# Recognition of an actinomycete ferredoxin by a helical minibinder

The target is a ferredoxin from Actinomycetes, a member of a family of small iron–sulfur proteins that carry electrons.

Target sequence: MTYVIAEPCIDVLDRACVEECPVDCIYEGGRALYIHPDECVDCGACEPVCPVEAIFYEDDLPERWSVFTDDNARFFAEPLPGAAAPLGSPGGAAKVGRLAVDTPLVAGHPRPTTLTGEGT

The site centers on the target's cysteine-bearing loop from C40 to A45 and the short helix that follows, which holds E47 and P48. Around them lie the acidic E20, E53 and D60, the tyrosines Y3 and Y57, and P22. The binder, 89 residues long, faces this surface with helices 1 and 3.

Starting binder sequence: NKIKRFYRFYYLDKKNIKRNLDYAEESPELKRILEEMDEVLEDFYYFLKNSSDIEELEEYYEEVMELRKNYLRRAVRIIERIRRRRRRQ

Co-folded model of the target and the binder:
């Protein structure tokens, strides 16, 4: 089991959760933060500190955001834009820093100034 | 509203401690750590209910967060060991 960062984090990136993670498994992309599902130890330290309430225990994740379980994992398991290989498991976000890229799901998410994301 | 965020912190952190009590069945040391953290949260909750001074509440919250960081570091080492053992089974 793991914790999952869902849609409310997109374009917010408060980072309070990064400060609280005792294993440093919360990584910064471009528009969102991502929890490494294998580095996470289910301590829950990150969840209560998020000001936009974007973080959930995997079993508590609202159905409308169920895609984010796999999306957080994809950030590490699949090559990100511009990379030849997946990020994998670095063993701490501080070793990597801000990556400034996102998964396809997050990168495709409508921006706040867009009237609609459905093809207008 | 900072007050609502302090209450949310309390309730979610209590929930997380309760979930981690499953691991505590395998470790008396982890149980003690979680019980100590629970006491810290209960003291914070009492203070939260009885104070309207935002600056005082923020100061106490920061003290709780420092204690919490220390308890989490200790607890996580035990949880990691338990999780590795369970995967091998």
């Amino acid at each position: 089991m793991t914790y999952v960062i869902a849609e409310p984090c997109i374009d917010v990136l408060d980072r309070a959760c990064v400060e609280e993670c005792p294993v440093d498994c919360i990584y910064e992309g471009g528009r969102a933060l991502y929890i490494h599902p294998d580095e996470c130890v289910d301590c829950g330290a990150c969840e209560p500190v998020c000001p936009v309430e974007a973080i959930f225990y995997e079993d508590d994740l609202p159905e409308r955001w169920s895609v984010f379980t796999d999306d957080n994992a994809r950030f590490f398991a699949e090559p990100l834009p511009g990379a030849a290989a997946p990020l994998g498991s670095p063993g701490g976000a501080a070793k990597v820093g801000r990556l400034a890229v996102d998964t396809p799901l997050v990168a495709g998410h409508p921006r706040p100034t867009t009237l609609t994301g459905e093809g207008t | 509203n900072k007050i609502k965020r302090f209450y949310r912190f309390y309730y979610l952190d209590k929930k997380n401690i309760k979930r981690n009590l499953d691991y505590a069945e395998e470790s008396p040391e982890l149980k003690r750590i979680l019980e100590e953290m629970d006491e810290v949260l209960e003291d914070f909750y009492y203070f939260l209910k009885n104070s309207s001074d935002i600056e005082e509440l923020e100061e106490y919250y920061e003290e709780v967060m420092e204690l919490r960081k220390n308890y989490l570091r200790r607890a996580v080492r035990i949880i990691e060991r338990i999780r590795r053992r369970r995967r091998r089974q």

All structures and outcomes here are computed, with binding predicted from a model's scoring of the interface and never measured. Each variant carries one mutation in the binder and is compared with the reference, the best design up to that point.

## 1. R19I

R19I, in helix 1, is predicted to diminish binding. The arginine hydrogen-bonds to target Y3, lies against Y57 and forms a salt bridge with D60. Isoleucine keeps only the Y57 contact, and binder N20 also loses its hydrogen bond to the target's C43 backbone. A short hydrocarbon probably cannot replace a side chain that serves both aromatic and acidic partners.

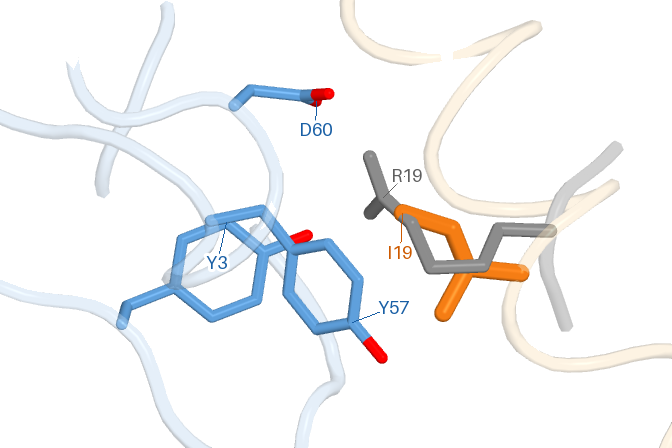
R19I beside target Y3, Y57 and D60, with the old side chain in gray, the new one in orange and target residues in blue. Each close-up shows one of several predicted models, with close polar atoms joined by dashes; the description keeps to bonds found in a majority of the models.

## 2. R83W

The helix 3 mutation R83W is inferior by the score. Arginine here donates a hydrogen bond to the backbone of target C40, rests on V41 and pairs with D42. Tryptophan merely leans against D42. Elsewhere, binder R19 gains packing with target Y3 but gives up its salt bridge to D60. The ring's bulk seems poor compensation for the lost polar bonds.

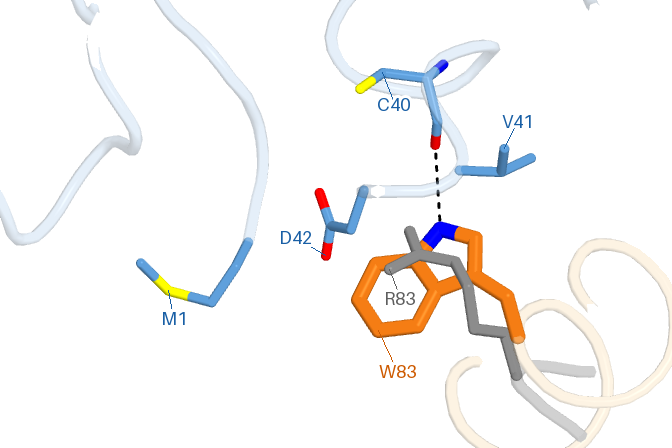
R83W with target M1, C40, V41 and D42.

## 3. L72I

L72I, also in helix 3, leaves predicted binding essentially unchanged. Leucine touches target A45, while isoleucine reaches P22 and C43 as well, and binder K69 gains a salt bridge to target E20. Against this, binder R8 and N20 lose hydrogen bonds to the backbone of target P48 and C43, and binder M65 leaves target E20. The changes may simply cancel, and the reference keeps leucine.

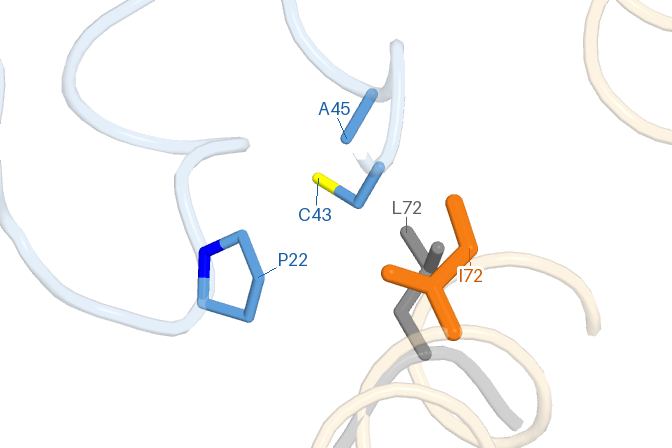
L72I with target P22, C43 and A45.

## 4. L12W

With L12W in helix 1 comes a large predicted loss. Leucine nestles against target E47 and P48, but the model finds no reliable placement for the tryptophan variant, so its contacts cannot be read. One plausible inference is that the space against this target helix suits leucine's shape and not a rigid double ring.

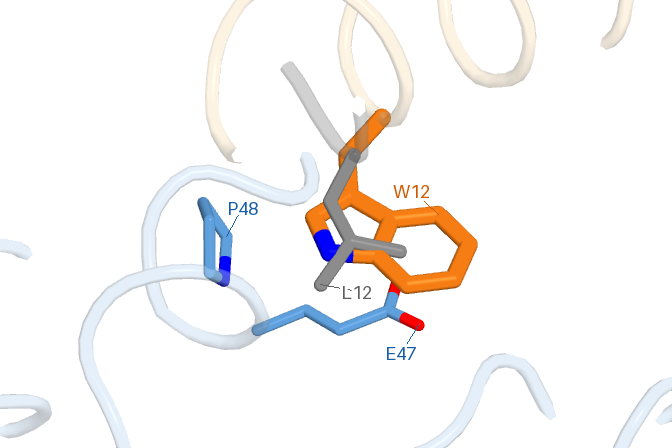
L12W with target E47 and P48.

## 5. R83K

R83K scores about level with the reference. Lysine preserves the salt bridge to target D42, although it lacks arginine's hydrogen bond to the C40 backbone and its contact with V41. Set beside the tryptophan result, this suggests that positive charge is the main requirement here. Arginine stays in the reference.

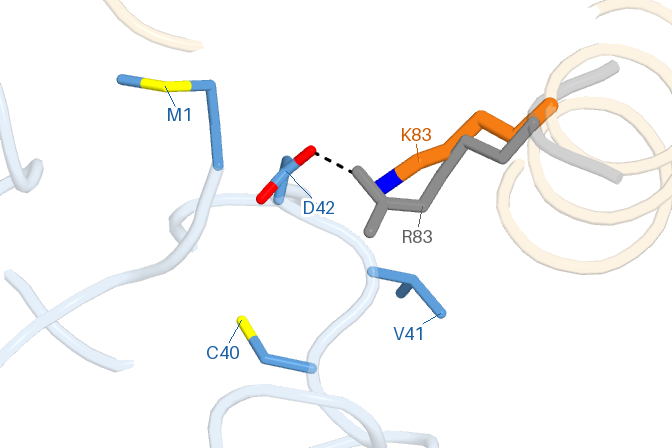
R83K with target M1, C40, V41 and D42.

## 6. F47V

Predicted binding is indifferent to F47V, in the binder's helix 2. Neither phenylalanine nor valine makes a lasting contact with the target, which is consistent with a position outside the interface. The mutation is not carried forward.

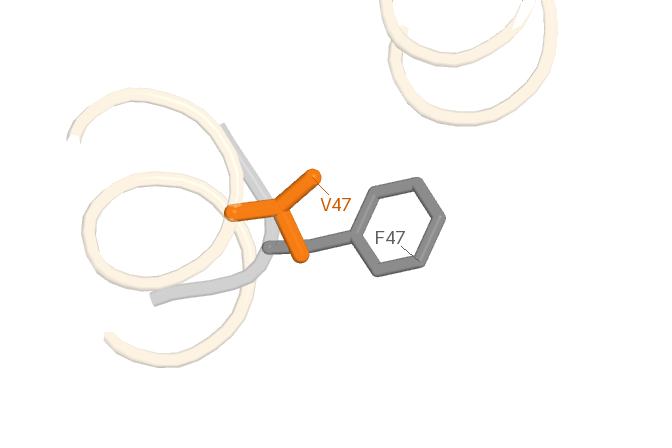
F47V, with no target residue near enough to be drawn.

## 7. R8Y

R8Y, in helix 1, is predicted to destabilize the complex severely. Arginine hydrogen-bonds to the backbone of target P48 and C50, and lies along E53 while forming a salt bridge with it. The tyrosine variant has no trustworthy modelled arrangement. A neutral phenol presumably cannot match a guanidinium group that engages backbone carbonyls and a carboxylate together.

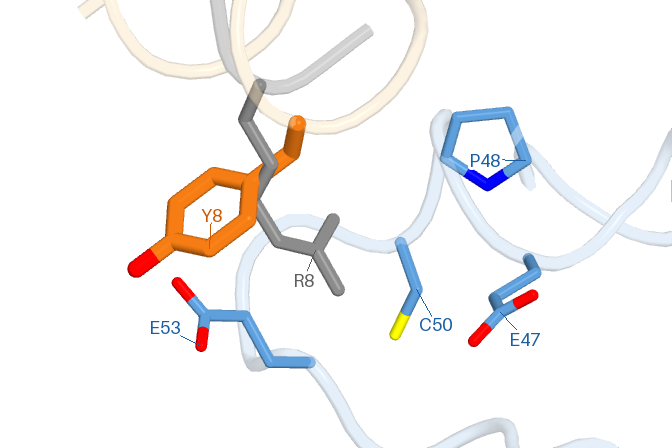
R8Y laid onto the reference pose, with target E47, P48, C50 and E53.

## 8. R83D

Reversing the charge with R83D gives a predicted loss. Arginine's contacts with target C40, V41 and D42 disappear, and aspartate forms no steady ones of its own. It is short and would be expected to repel D42. The substitutions at this position agree: lysine, which keeps the positive charge, is tolerated, whereas tryptophan and aspartate are disfavored.

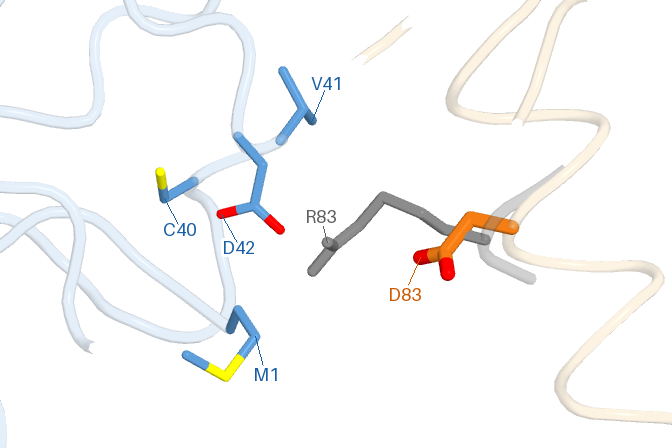
R83D with target M1, C40, V41 and D42.

## 9. N16M

The helix 1 mutation N16M is far inferior by the score. Asparagine sits close against target G44 and hydrogen-bonds to its backbone and to Y3. With methionine, the model cannot settle on how the proteins meet. Glycine lets a partner approach the main chain closely, and a longer side chain with no hydrogen-bond donor is probably ill suited to that spot.

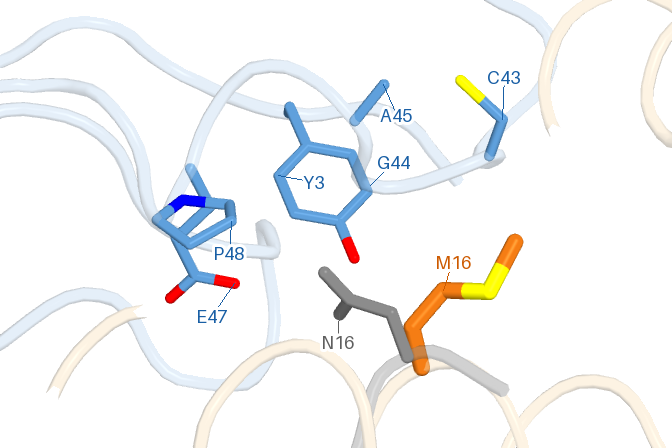
N16M laid onto the reference pose, with target Y3, C43, G44, A45, E47 and P48.

## 10. L12M

L12M is predicted to diminish binding, though less sharply than L12W. Leucine's contacts with target E47 and P48 have no dependable counterpart, because the variant's docking is uncertain. Methionine is hydrophobic and similar in size, so those properties alone appear insufficient. Leucine's branched shape may be what fits.

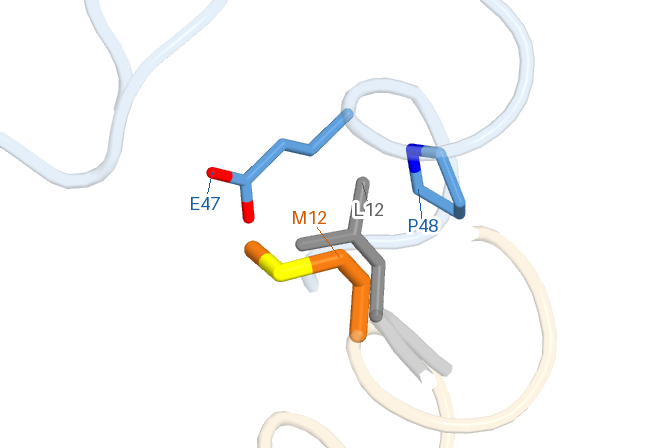
L12M with target E47 and P48.

## 11. E80F

E80F, in helix 3, brings neither a predicted gain nor a loss. Glutamate rests against target V41, which phenylalanine only grazes. Binder V76 picks up a contact with target C43, while binder N20 loses its hydrogen bond to that residue's backbone and binder M65 parts from target E20. The ring apparently finds little surface to cover, and glutamate is retained.

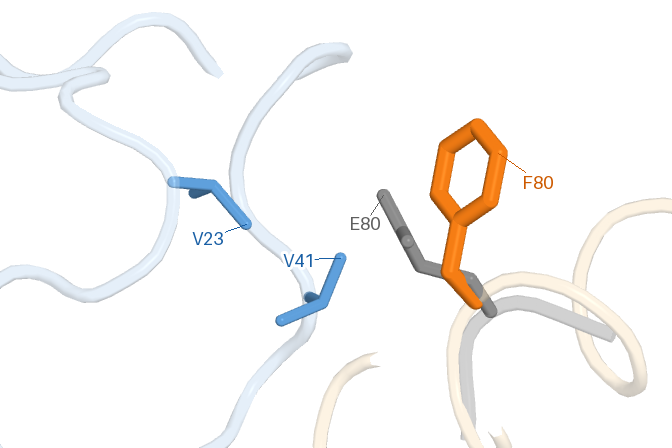
E80F with target V23 and V41.

## 12. V76A

V76A, in helix 3, is predicted to boost binding greatly and becomes the reference. Valine touches target P22 and V41, and alanine only P22. Elsewhere, binder N16 gains a hydrogen bond to target E47 and binder R83 gains one to the backbone of target M1, while binder R8 loses its bond to the P48 backbone. The smaller side chain may let the helices seat more favorably, so that the benefit arises away from the mutation itself.

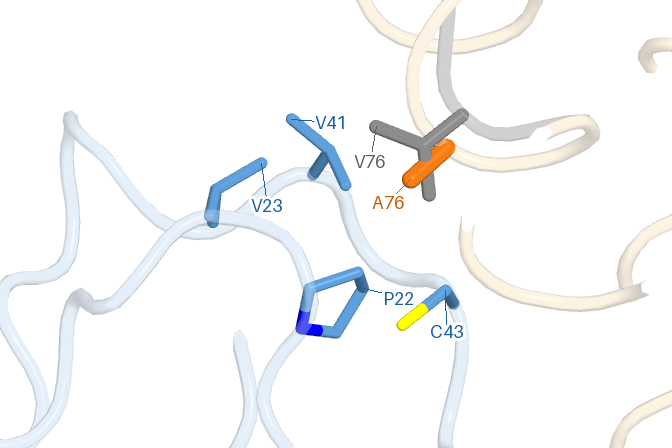
V76A with target P22, V23, V41 and C43.

## 13. A76K

A large predicted loss follows from A76K. Alanine's methyl group meets target P22, whereas the lysine variant cannot be positioned with any certainty. Although the site is acidic overall, this patch is largely nonpolar and probably cramped. The order of preference, alanine over both valine and lysine, points to a need for small size. Alanine stays.

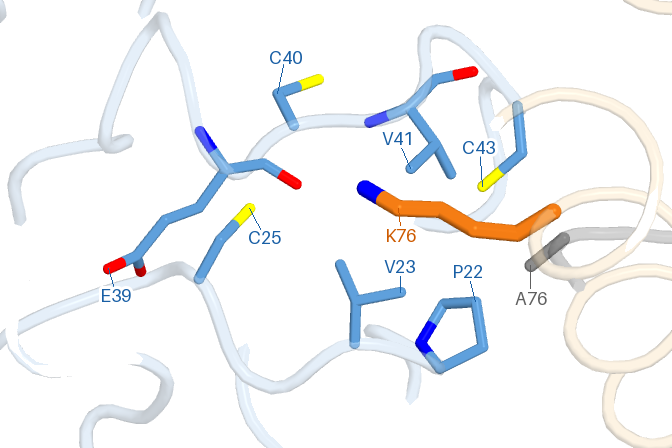
A76K laid onto the reference pose, with target P22, V23, C40, V41 and C43 among the residues drawn.

## 14. I79L

I79L, in helix 3, is superior by the score and joins V76A in a new reference. Isoleucine contacts target V41, and leucine spans both V41 and C43. Binder L72 now also reaches target C43, and binder D13 meets target P48. Moving the branch one carbon farther from the backbone seems to give a better fit over the loop at no cost in size.

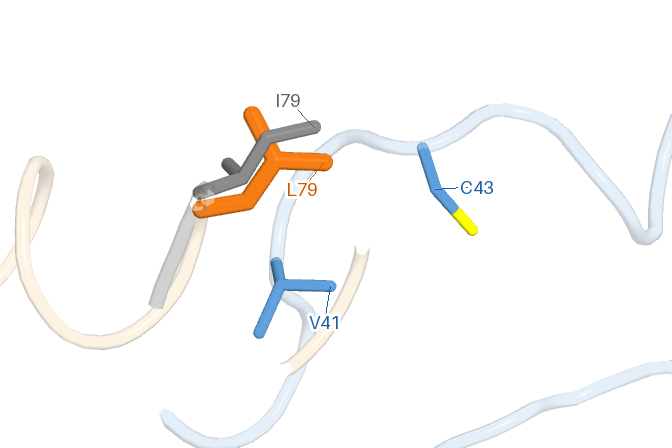
I79L with target V41 and C43.

## 15. L12H

L12H is predicted to destabilize the complex strongly. Of leucine's partners, target E47 and P48, histidine keeps only P48, and the neighboring binder residue D13 loses its own contact with that proline. A flat, polar ring probably covers this surface poorly. Together with tryptophan and methionine, it suggests a preference for leucine's particular aliphatic shape.

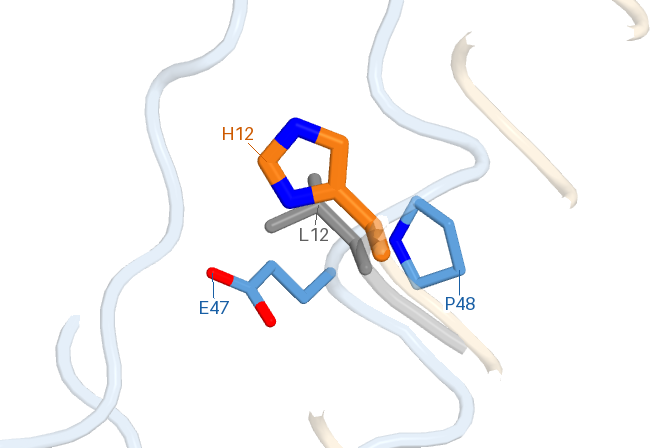
L12H with target E47 and P48.

## 16. N16W

By the score, N16W falls far below the reference. Asparagine hydrogen-bonds to target Y3, E47 and the G44 backbone, and fits against Y3 and G44. With tryptophan the binder shifts, and the new side chain bonds to the backbone of target V41 and lies against D42 and C43.

Binder R8 trades target E53 for a salt bridge to E47 and contact with P48, binder F9 gains target A45, and binder R5 leaves target P51. These new contacts do not appear to compensate. As with methionine, a larger residue seems unable to fill asparagine's close, polar role.

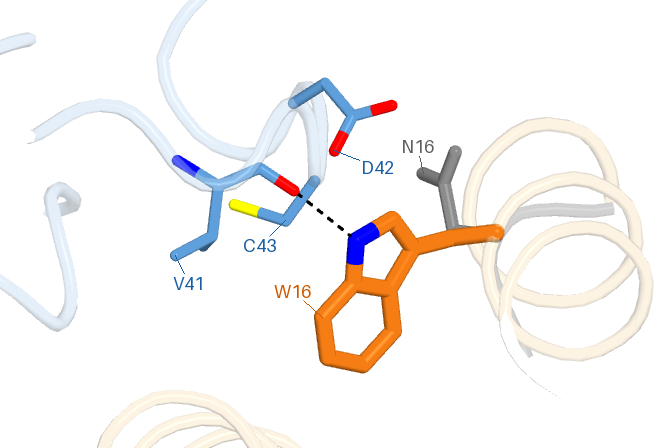
N16W with the earlier binder laid onto the new pose, showing target V41, D42 and C43.

## What the target asks of a binder

The best design carries V76A and I79L. It is far superior to the starting design by the score, and its interface is modelled with confidence.

Final binder sequence: NKIKRFYRFYYLDKKNIKRNLDYAEESPELKRILEEMDEVLEDFYYFLKNSSDIEELEEYYEEVMELRKNYLRRAARILERIRRRRRRQ

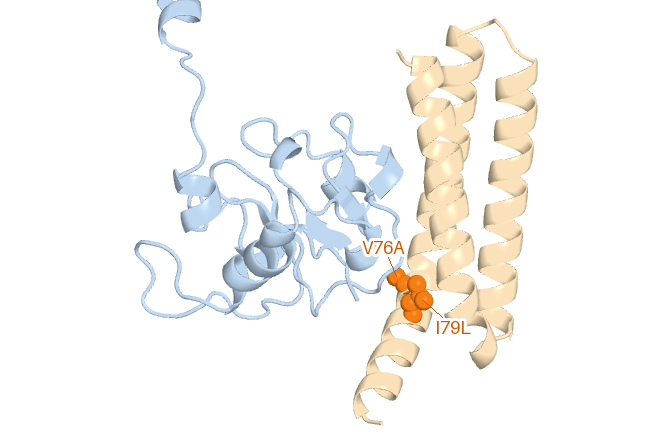
The final complex, with the target in pale blue, the binder in pale orange and the side chains that differ from the start as orange spheres.

The predictions favor positive charges facing the site's acidic rim: binder R8 at target E53, binder R19 at target D60, and arginine or lysine at position 83 for target D42. Binder K15 and R68 also form salt bridges, to target D60 and E20 respectively, though neither is tested by mutation.

Near the center, fit appears to matter more than bulk. On helix 1, the predictions favor leucine at position 12 against target E47 and P48, and a compact, hydrogen-bonding asparagine at 16 beside target Y3 and G44. On helix 3, they favor alanine at 76 against target P22 and leucine at 79 over target V41 and C43. Positions 72 and 80, and the binder's noncontacting position 47, tolerate the substitutions tried.

The predictions argue against removing the positive charge at 8, 19 or 83, replacing L12 even with another hydrophobic residue, or enlarging the side chain at 16 or 76. Whether any of these designs binds in reality remains unknown.